Q: How does a nanobody grip a patch of strands and loops where charged side chains, which are costly to pull out of water, lie among aromatic rings? The target is a DUF2314 domain-containing protein from Pseudomonadota.

Target: MVKYELDNGEEMHADAPETFYLPPLDVRNNIKPEDTVKLVFRIEHDNGFDVERMWVDVKSVTSTGYIGILDNDPYCTEELKSGEVIEFEPKHVIQIYEV

Starting nanobody: EVQLVESGGGLVQAGDSLRLSCTASGRAFSNLDIAWFRQAPGKEREFVSVIELYNGLTDYADSVRGRFSISADSAKNTVYLQMNSLKPEDTAVYYCAVSLSWNSRGVRIPGFYKHWGQGTQVTVSS

Structure prediction before any mutation:
Amino acid sequence: MVKYELDNGEEMHADAPETFYLPPLDVRNNIKPEDTVKLVFRIEHDNGFDVERMWVDVKSVTSTGYIGILDNDPYCTEELKSGEVIEFEPKHVIQIYEV
Amino acid sequence: EVQLVESGGGLVQAGDSLRLSCTASGRAFSNLDIAWFRQAPGKEREFVSVIELYNGLTDYADSVRGRFSISADSAKNTVYLQMNSLKPEDTAVYYCAVSLSWNSRGVRIPGFYKHWGQGTQVTVSS
């Protein structure tokens, strides 16, 4: 089974405040169904891990965050596919798709 | 659908500089990651450079690092490849390509990209 974790975008900004940006917290707290967001997937495999930035289509808002559907197949694995259910929080959102 | 148009190619002498442009349309510019690849006659397309437009993350092939620089002008929906200290070995058709996702190994691979421009010829004479 492929294991993955979502990286914390707020920590990525704190580590590189002049070169890594994410939407303001109030924007990330106000994401709605049918929005599409970019998340950072840390995907473990036999020789370590890959970090992939992928889009997730938001389906519902929960008491702790969001539920969405992965929009594309990861490059590094066949065990996680587009269509997978992804749970995430505002801290994980690094970009909101601009229509 | 995303459309990509390259321009700026031409014939130059070794040691000269040239700037290529890749103009993107069809999707909001900040959603995109845009790469340059090149293909010399009889060879496979090889990675040159890539930029993630939202955060400005960049990468370069070792053969061009320090000589080429990738940048963007969001007001013009355009990515530039500034090519300095050109060598005959840089002679190729240069293509831009676009992706919506990022993997640090994958962005260097032509198969990672589904949308490509038509290419612009760069010829460097000795």

A: It has to balance packing against polar pairing. All structures and outcomes here are computed predictions, with nothing measured at the bench. Each variant is compared with the template, the best design so far. Numbering is sequential along each chain, not an antibody scheme.

Q: What does E52D in CDR2 do?

A: Predicted affinity is about the same. Glutamate and the shorter aspartate both form a salt bridge with target Arg53. The template keeps Glu52.

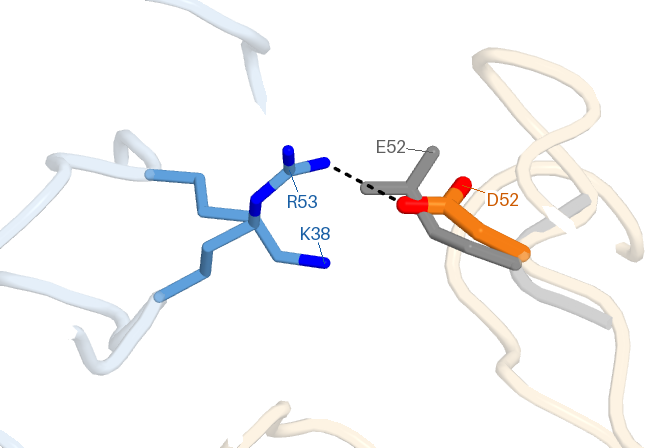
E52D, with the old side chain gray, the new one orange, and target Lys38 and Arg53 blue. These views use one predicted model apiece and draw its polar contacts as dashes; the text counts only contacts that most of the models share.

Q: And N31K in CDR1?

A: Computed binding holds level, so Asn31 stays. It packs against target Tyr97 and Glu98 and hydrogen-bonds to the latter's backbone. In a shifted pose, lysine trades Glu98 for target Thr36, Trp55 and a salt bridge with Asp71. Gains and losses may cancel.

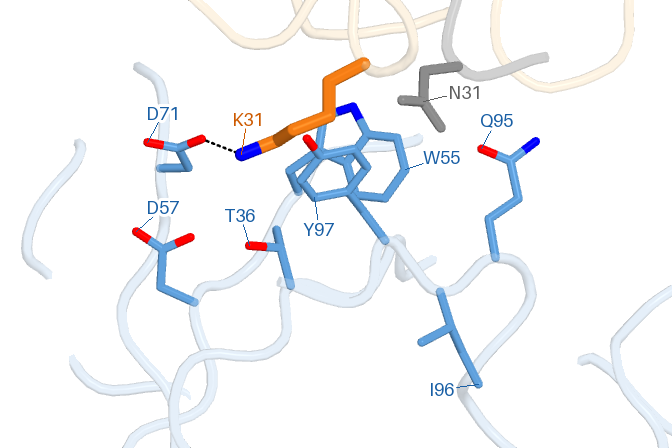
N31K beside target Thr36, Trp55, Asp71 and Tyr97.

Q: What about S30Y in CDR1 with N103M and R105F in CDR3?

A: The calculation strongly disfavors this variant and finds no reliable pose. In the template, binder Ser30 hydrogen-bonds to target Glu98, Asn103 to target Asp50 and Glu52, and Arg105 pairs with Asp50. Greasier replacements plausibly leave those acids without partners.

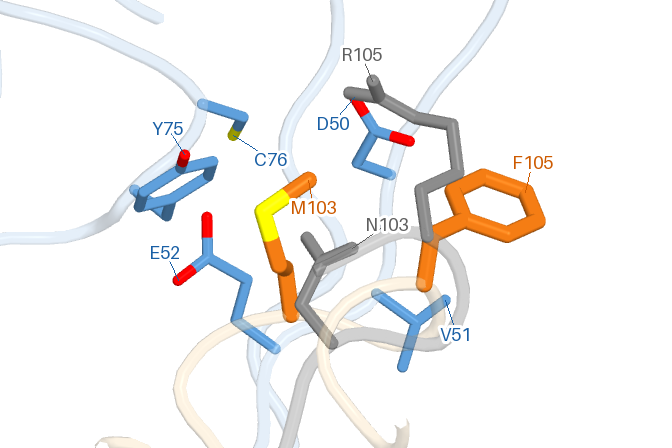
N103M and R105F near target Asp50, Glu52 and Tyr75.

Q: How do D33W in CDR1 and G106V and I109T in CDR3 fare?

A: Predicted binding is weaker. Valine meets target Tyr75 more fully than glycine, but threonine loses isoleucine's light touch there. Tryptophan only grazes target Lys38 and Arg53, and binder Glu52 loses its salt bridge. Removing an acid near these basic residues may contribute.

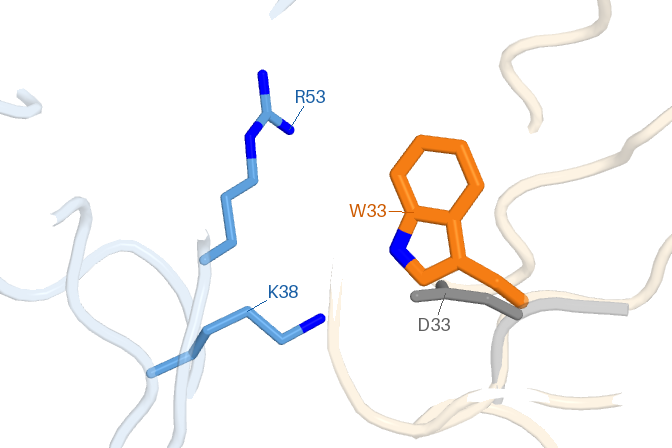
D33W with target Lys38 and Arg53.

Q: What of N31Y, Y54S and I109Y, one in each CDR?

A: Computed binding goes down sharply. The mutations replace binder Asn31, which holds target Glu98, Tyr54, which rests on target Gln95, and the lightly engaged Ile109. The new pose is too uncertain to assign blame.

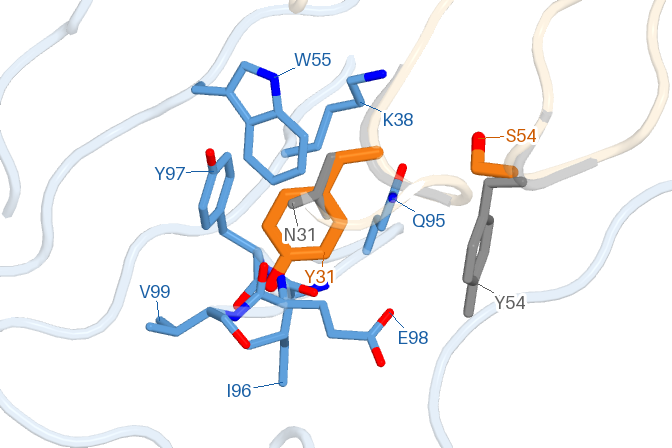
N31Y and Y54S laid onto the template's pose, near target Gln95, Tyr97 and Glu98.

Q: And L32E, Y54P and G111R, again across the CDRs?

A: Predicted affinity is far lower, with no dependable pose. Binder Leu32 and Gly111 have no lasting target contacts to lose. Proline removes the ring lying against target Gln95 and might distort CDR2, though the new charges could also matter.

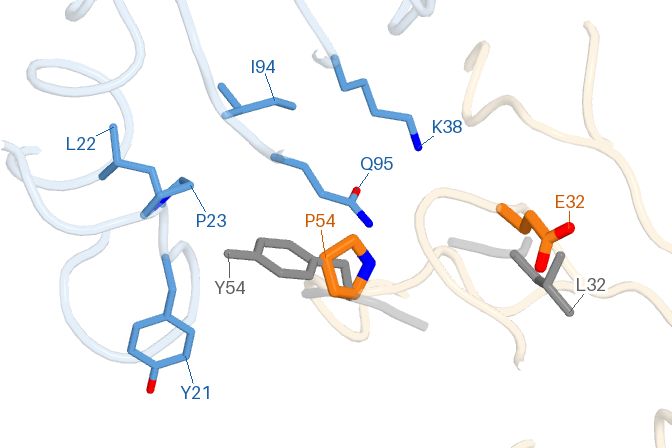
Y54P and L32E laid onto the template's pose, near target Tyr21, Lys38 and Gln95.

Q: What happens with I34M in CDR1, plus E52D and I109L?

A: The calculation has no real preference, so the template stands. Binder position 34 stays off the target, aspartate keeps the bridge to target Arg53, and leucine sits more closely on target Tyr75 without evident benefit.

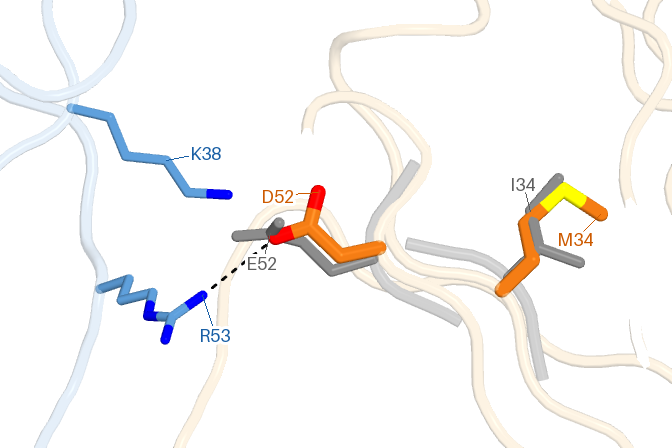
E52D and I34M with target Lys38 and Arg53.

Q: How about A28G in CDR1 with G106A and I109L?

A: Predicted binding is stronger, and all three mutations enter the template. Glycine loosens the packing against target Glu98, alanine settles onto target Tyr75, and leucine, like isoleucine, only skims that ring. Binder Leu100 and Ser104 gain backbone hydrogen bonds to target Lys38 and Val51, while CDR1 loses bonds to target Gln95 and Tyr97. CDR3 may be better seated, but no single mutation can take the credit.

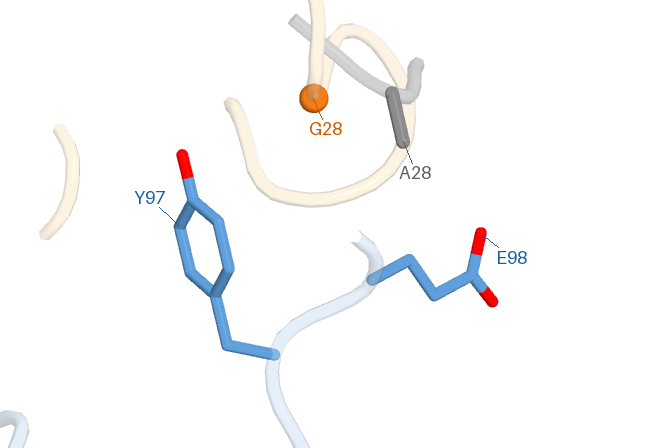
A28G beside target Tyr97 and Glu98.

Q: What comes of R27S in CDR1 with S101Y and R105L in CDR3?

A: Computed binding drops steeply. Binder position 27 is marginal either way. Tyrosine adds contacts with target Trp55, Asp71 and Asn72, but leucine cannot keep the salt bridge to target Asp50, and binder Leu100 loses its bond to target Lys38. Lost charge pairing or crowding could be responsible.

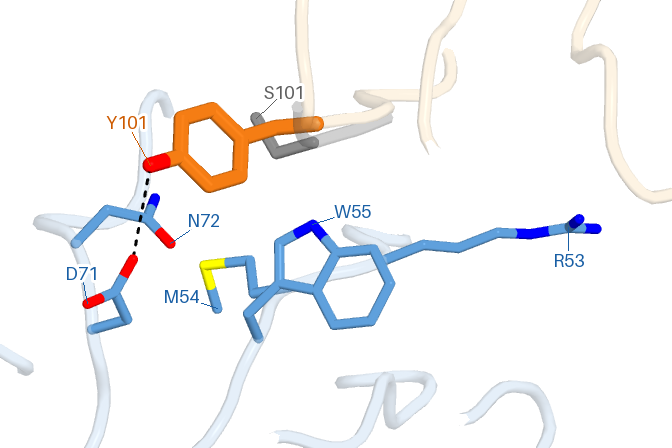
S101Y among target Trp55, Asp71 and Asn72.

Q: And N31Y alone?

A: It is heavily disfavored by the calculation. Tyrosine still contacts target Trp55, Tyr97 and the Glu98 backbone, but stops packing against Glu98, and binder Ser30 loses its hydrogen bond to that acid. A rigid ring may fit less easily than asparagine or the flexible lysine tolerated earlier.

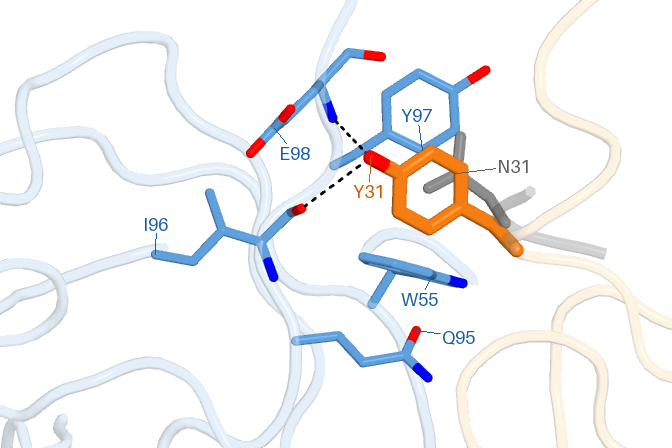
N31Y with target Trp55, Ile96, Tyr97 and Glu98.

Q: What about E52Q with L100F and R105E in CDR3?

A: Predicted affinity is lower. The salt bridges to target Arg53 and Asp50 disappear, as do hydrogen bonds from binder Asn103 and Ser104. The new Glu105 probably repels target Asp50. Phenylalanine preserves leucine's backbone bonds, making the charge changes the likelier cause.

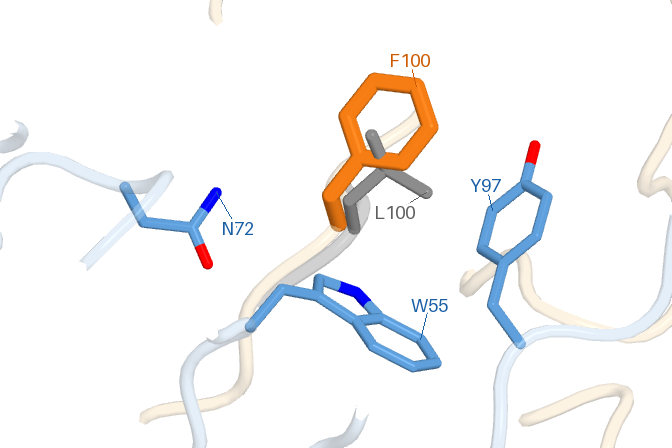
L100F near target Trp55, Asn72 and Tyr97.

Q: How does S30R compare?

A: Computed binding is essentially unchanged, and Ser30 stays. Arginine exchanges serine's hydrogen bond to target Glu98 for packing and a salt bridge, perhaps offset by the cost of immobilizing a long side chain.

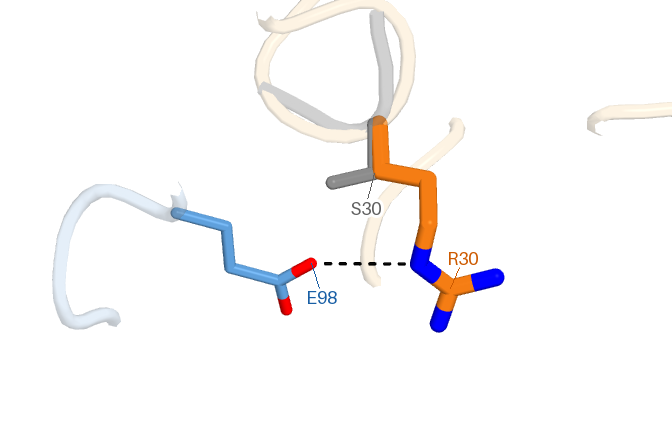
S30R beside target Glu98.

Q: And S101T?

A: The calculation favors it, and it joins the template. Serine only brushes target Arg53, Met54 and Asn72, whereas threonine nestles against the latter two. Its extra methyl group seems to fill a small gap while the hydroxyl is retained.

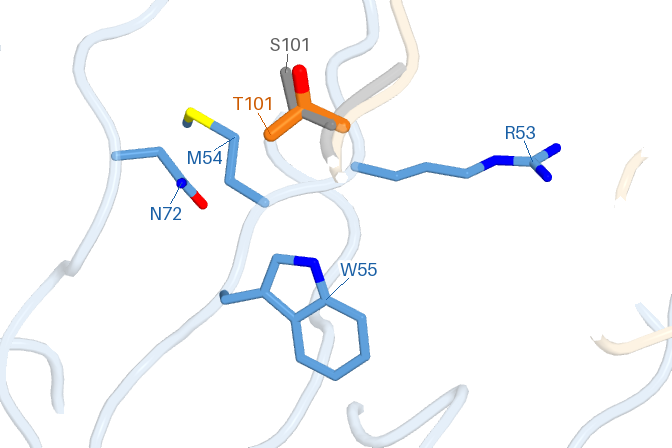
S101T with target Arg53, Met54 and Asn72.

Q: What do S30R, L32Y and E52D do together?

A: Predicted affinity hardly moves, so none is kept. Arginine pairs with target Glu98, aspartate maintains the bridge to target Arg53, and tyrosine, like leucine, finds no consistent partner. This echoes the neutral results of S30R and E52D separately.

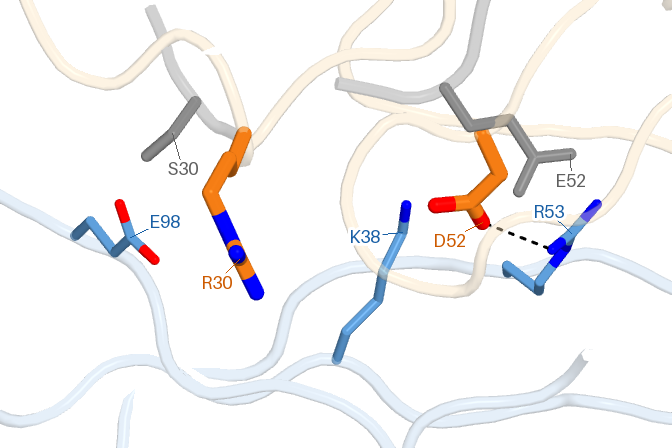
S30R and E52D with target Lys38, Arg53 and Glu98.

Q: What about F112W in CDR3?

A: Predicted binding is much weaker. Both rings lie against target Tyr75, so the contacts do not explain the loss. The larger indole may fit poorly.

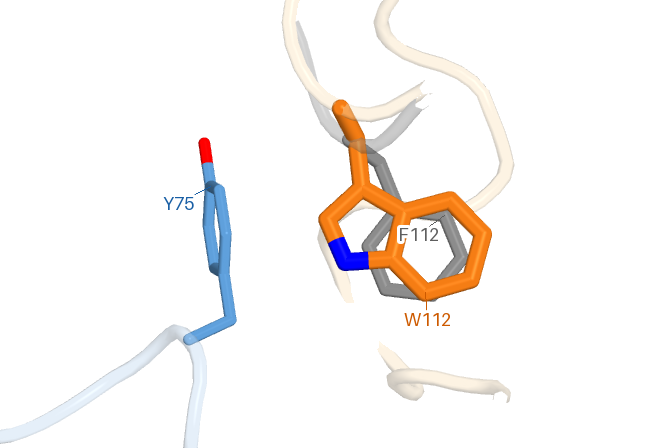
F112W beside target Tyr75.

Q: And W102I, also in CDR3?

A: Computed binding goes down a long way. Isoleucine keeps the backbone bond and packing with target Arg53, but both it and binder Ser104 lose their packing against target Val51. Gains elsewhere, including a bridge from binder Asp33 to target Lys38, do not compensate. Tryptophan's broad ring appears to span this strand better.

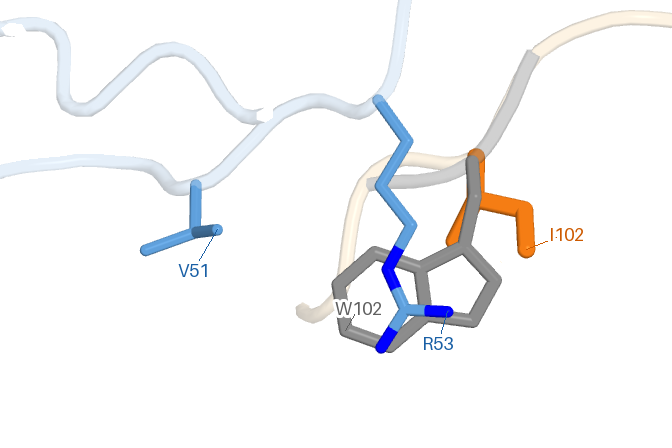
W102I with target Val51 and Arg53.

Q: Which design is best overall?

A: The one carrying A28G, S101T, G106A and I109L. Its predicted binding is far stronger than the starting design's, and its interface is modelled with confidence.

Final nanobody: EVQLVESGGGLVQAGDSLRLSCTASGRGFSNLDIAWFRQAPGKEREFVSVIELYNGLTDYADSVRGRFSISADSAKNTVYLQMNSLKPEDTAVYYCAVSLTWNSRAVRLPGFYKHWGQGTQVTVSS

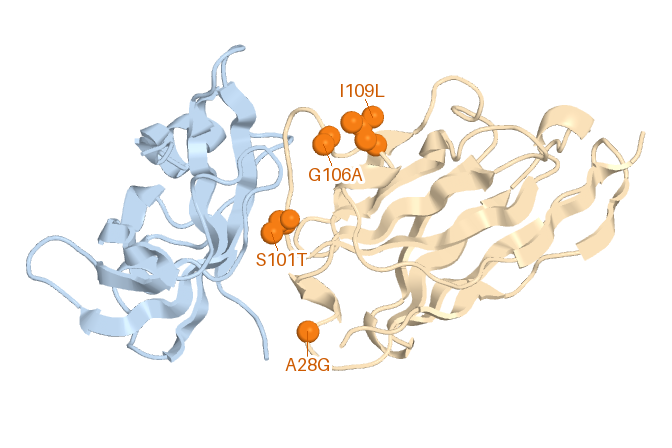
The final complex, with the target pale blue, the binder pale orange and side chains that differ from the start as orange spheres.

Q: So what does this target want from a binder?

A: The predictions favor a CDR3 whose backbone, at Leu100, Trp102 and Ser104, hydrogen-bonds along the target strand from Val51 to Trp55. They prefer closely sized binder side chains: threonine at 101, tryptophan at 102, and phenylalanine at 112, which shares target Tyr75 with Ala106.

Around that core, the favored designs keep an acid at binder position 52 for target Arg53, polar Asn103 and positive Arg105 for target Asp50, and Tyr54 against target Gln95, though the evidence for needing these comes from combined mutations. Near target Glu98, binder position 30 accepts serine or arginine, and 31 asparagine or, with a shifted pose, lysine.

The predictions argue against tyrosine at binder position 31, isoleucine at 102, tryptophan at 112, and combinations that strip the target's charges of their partners.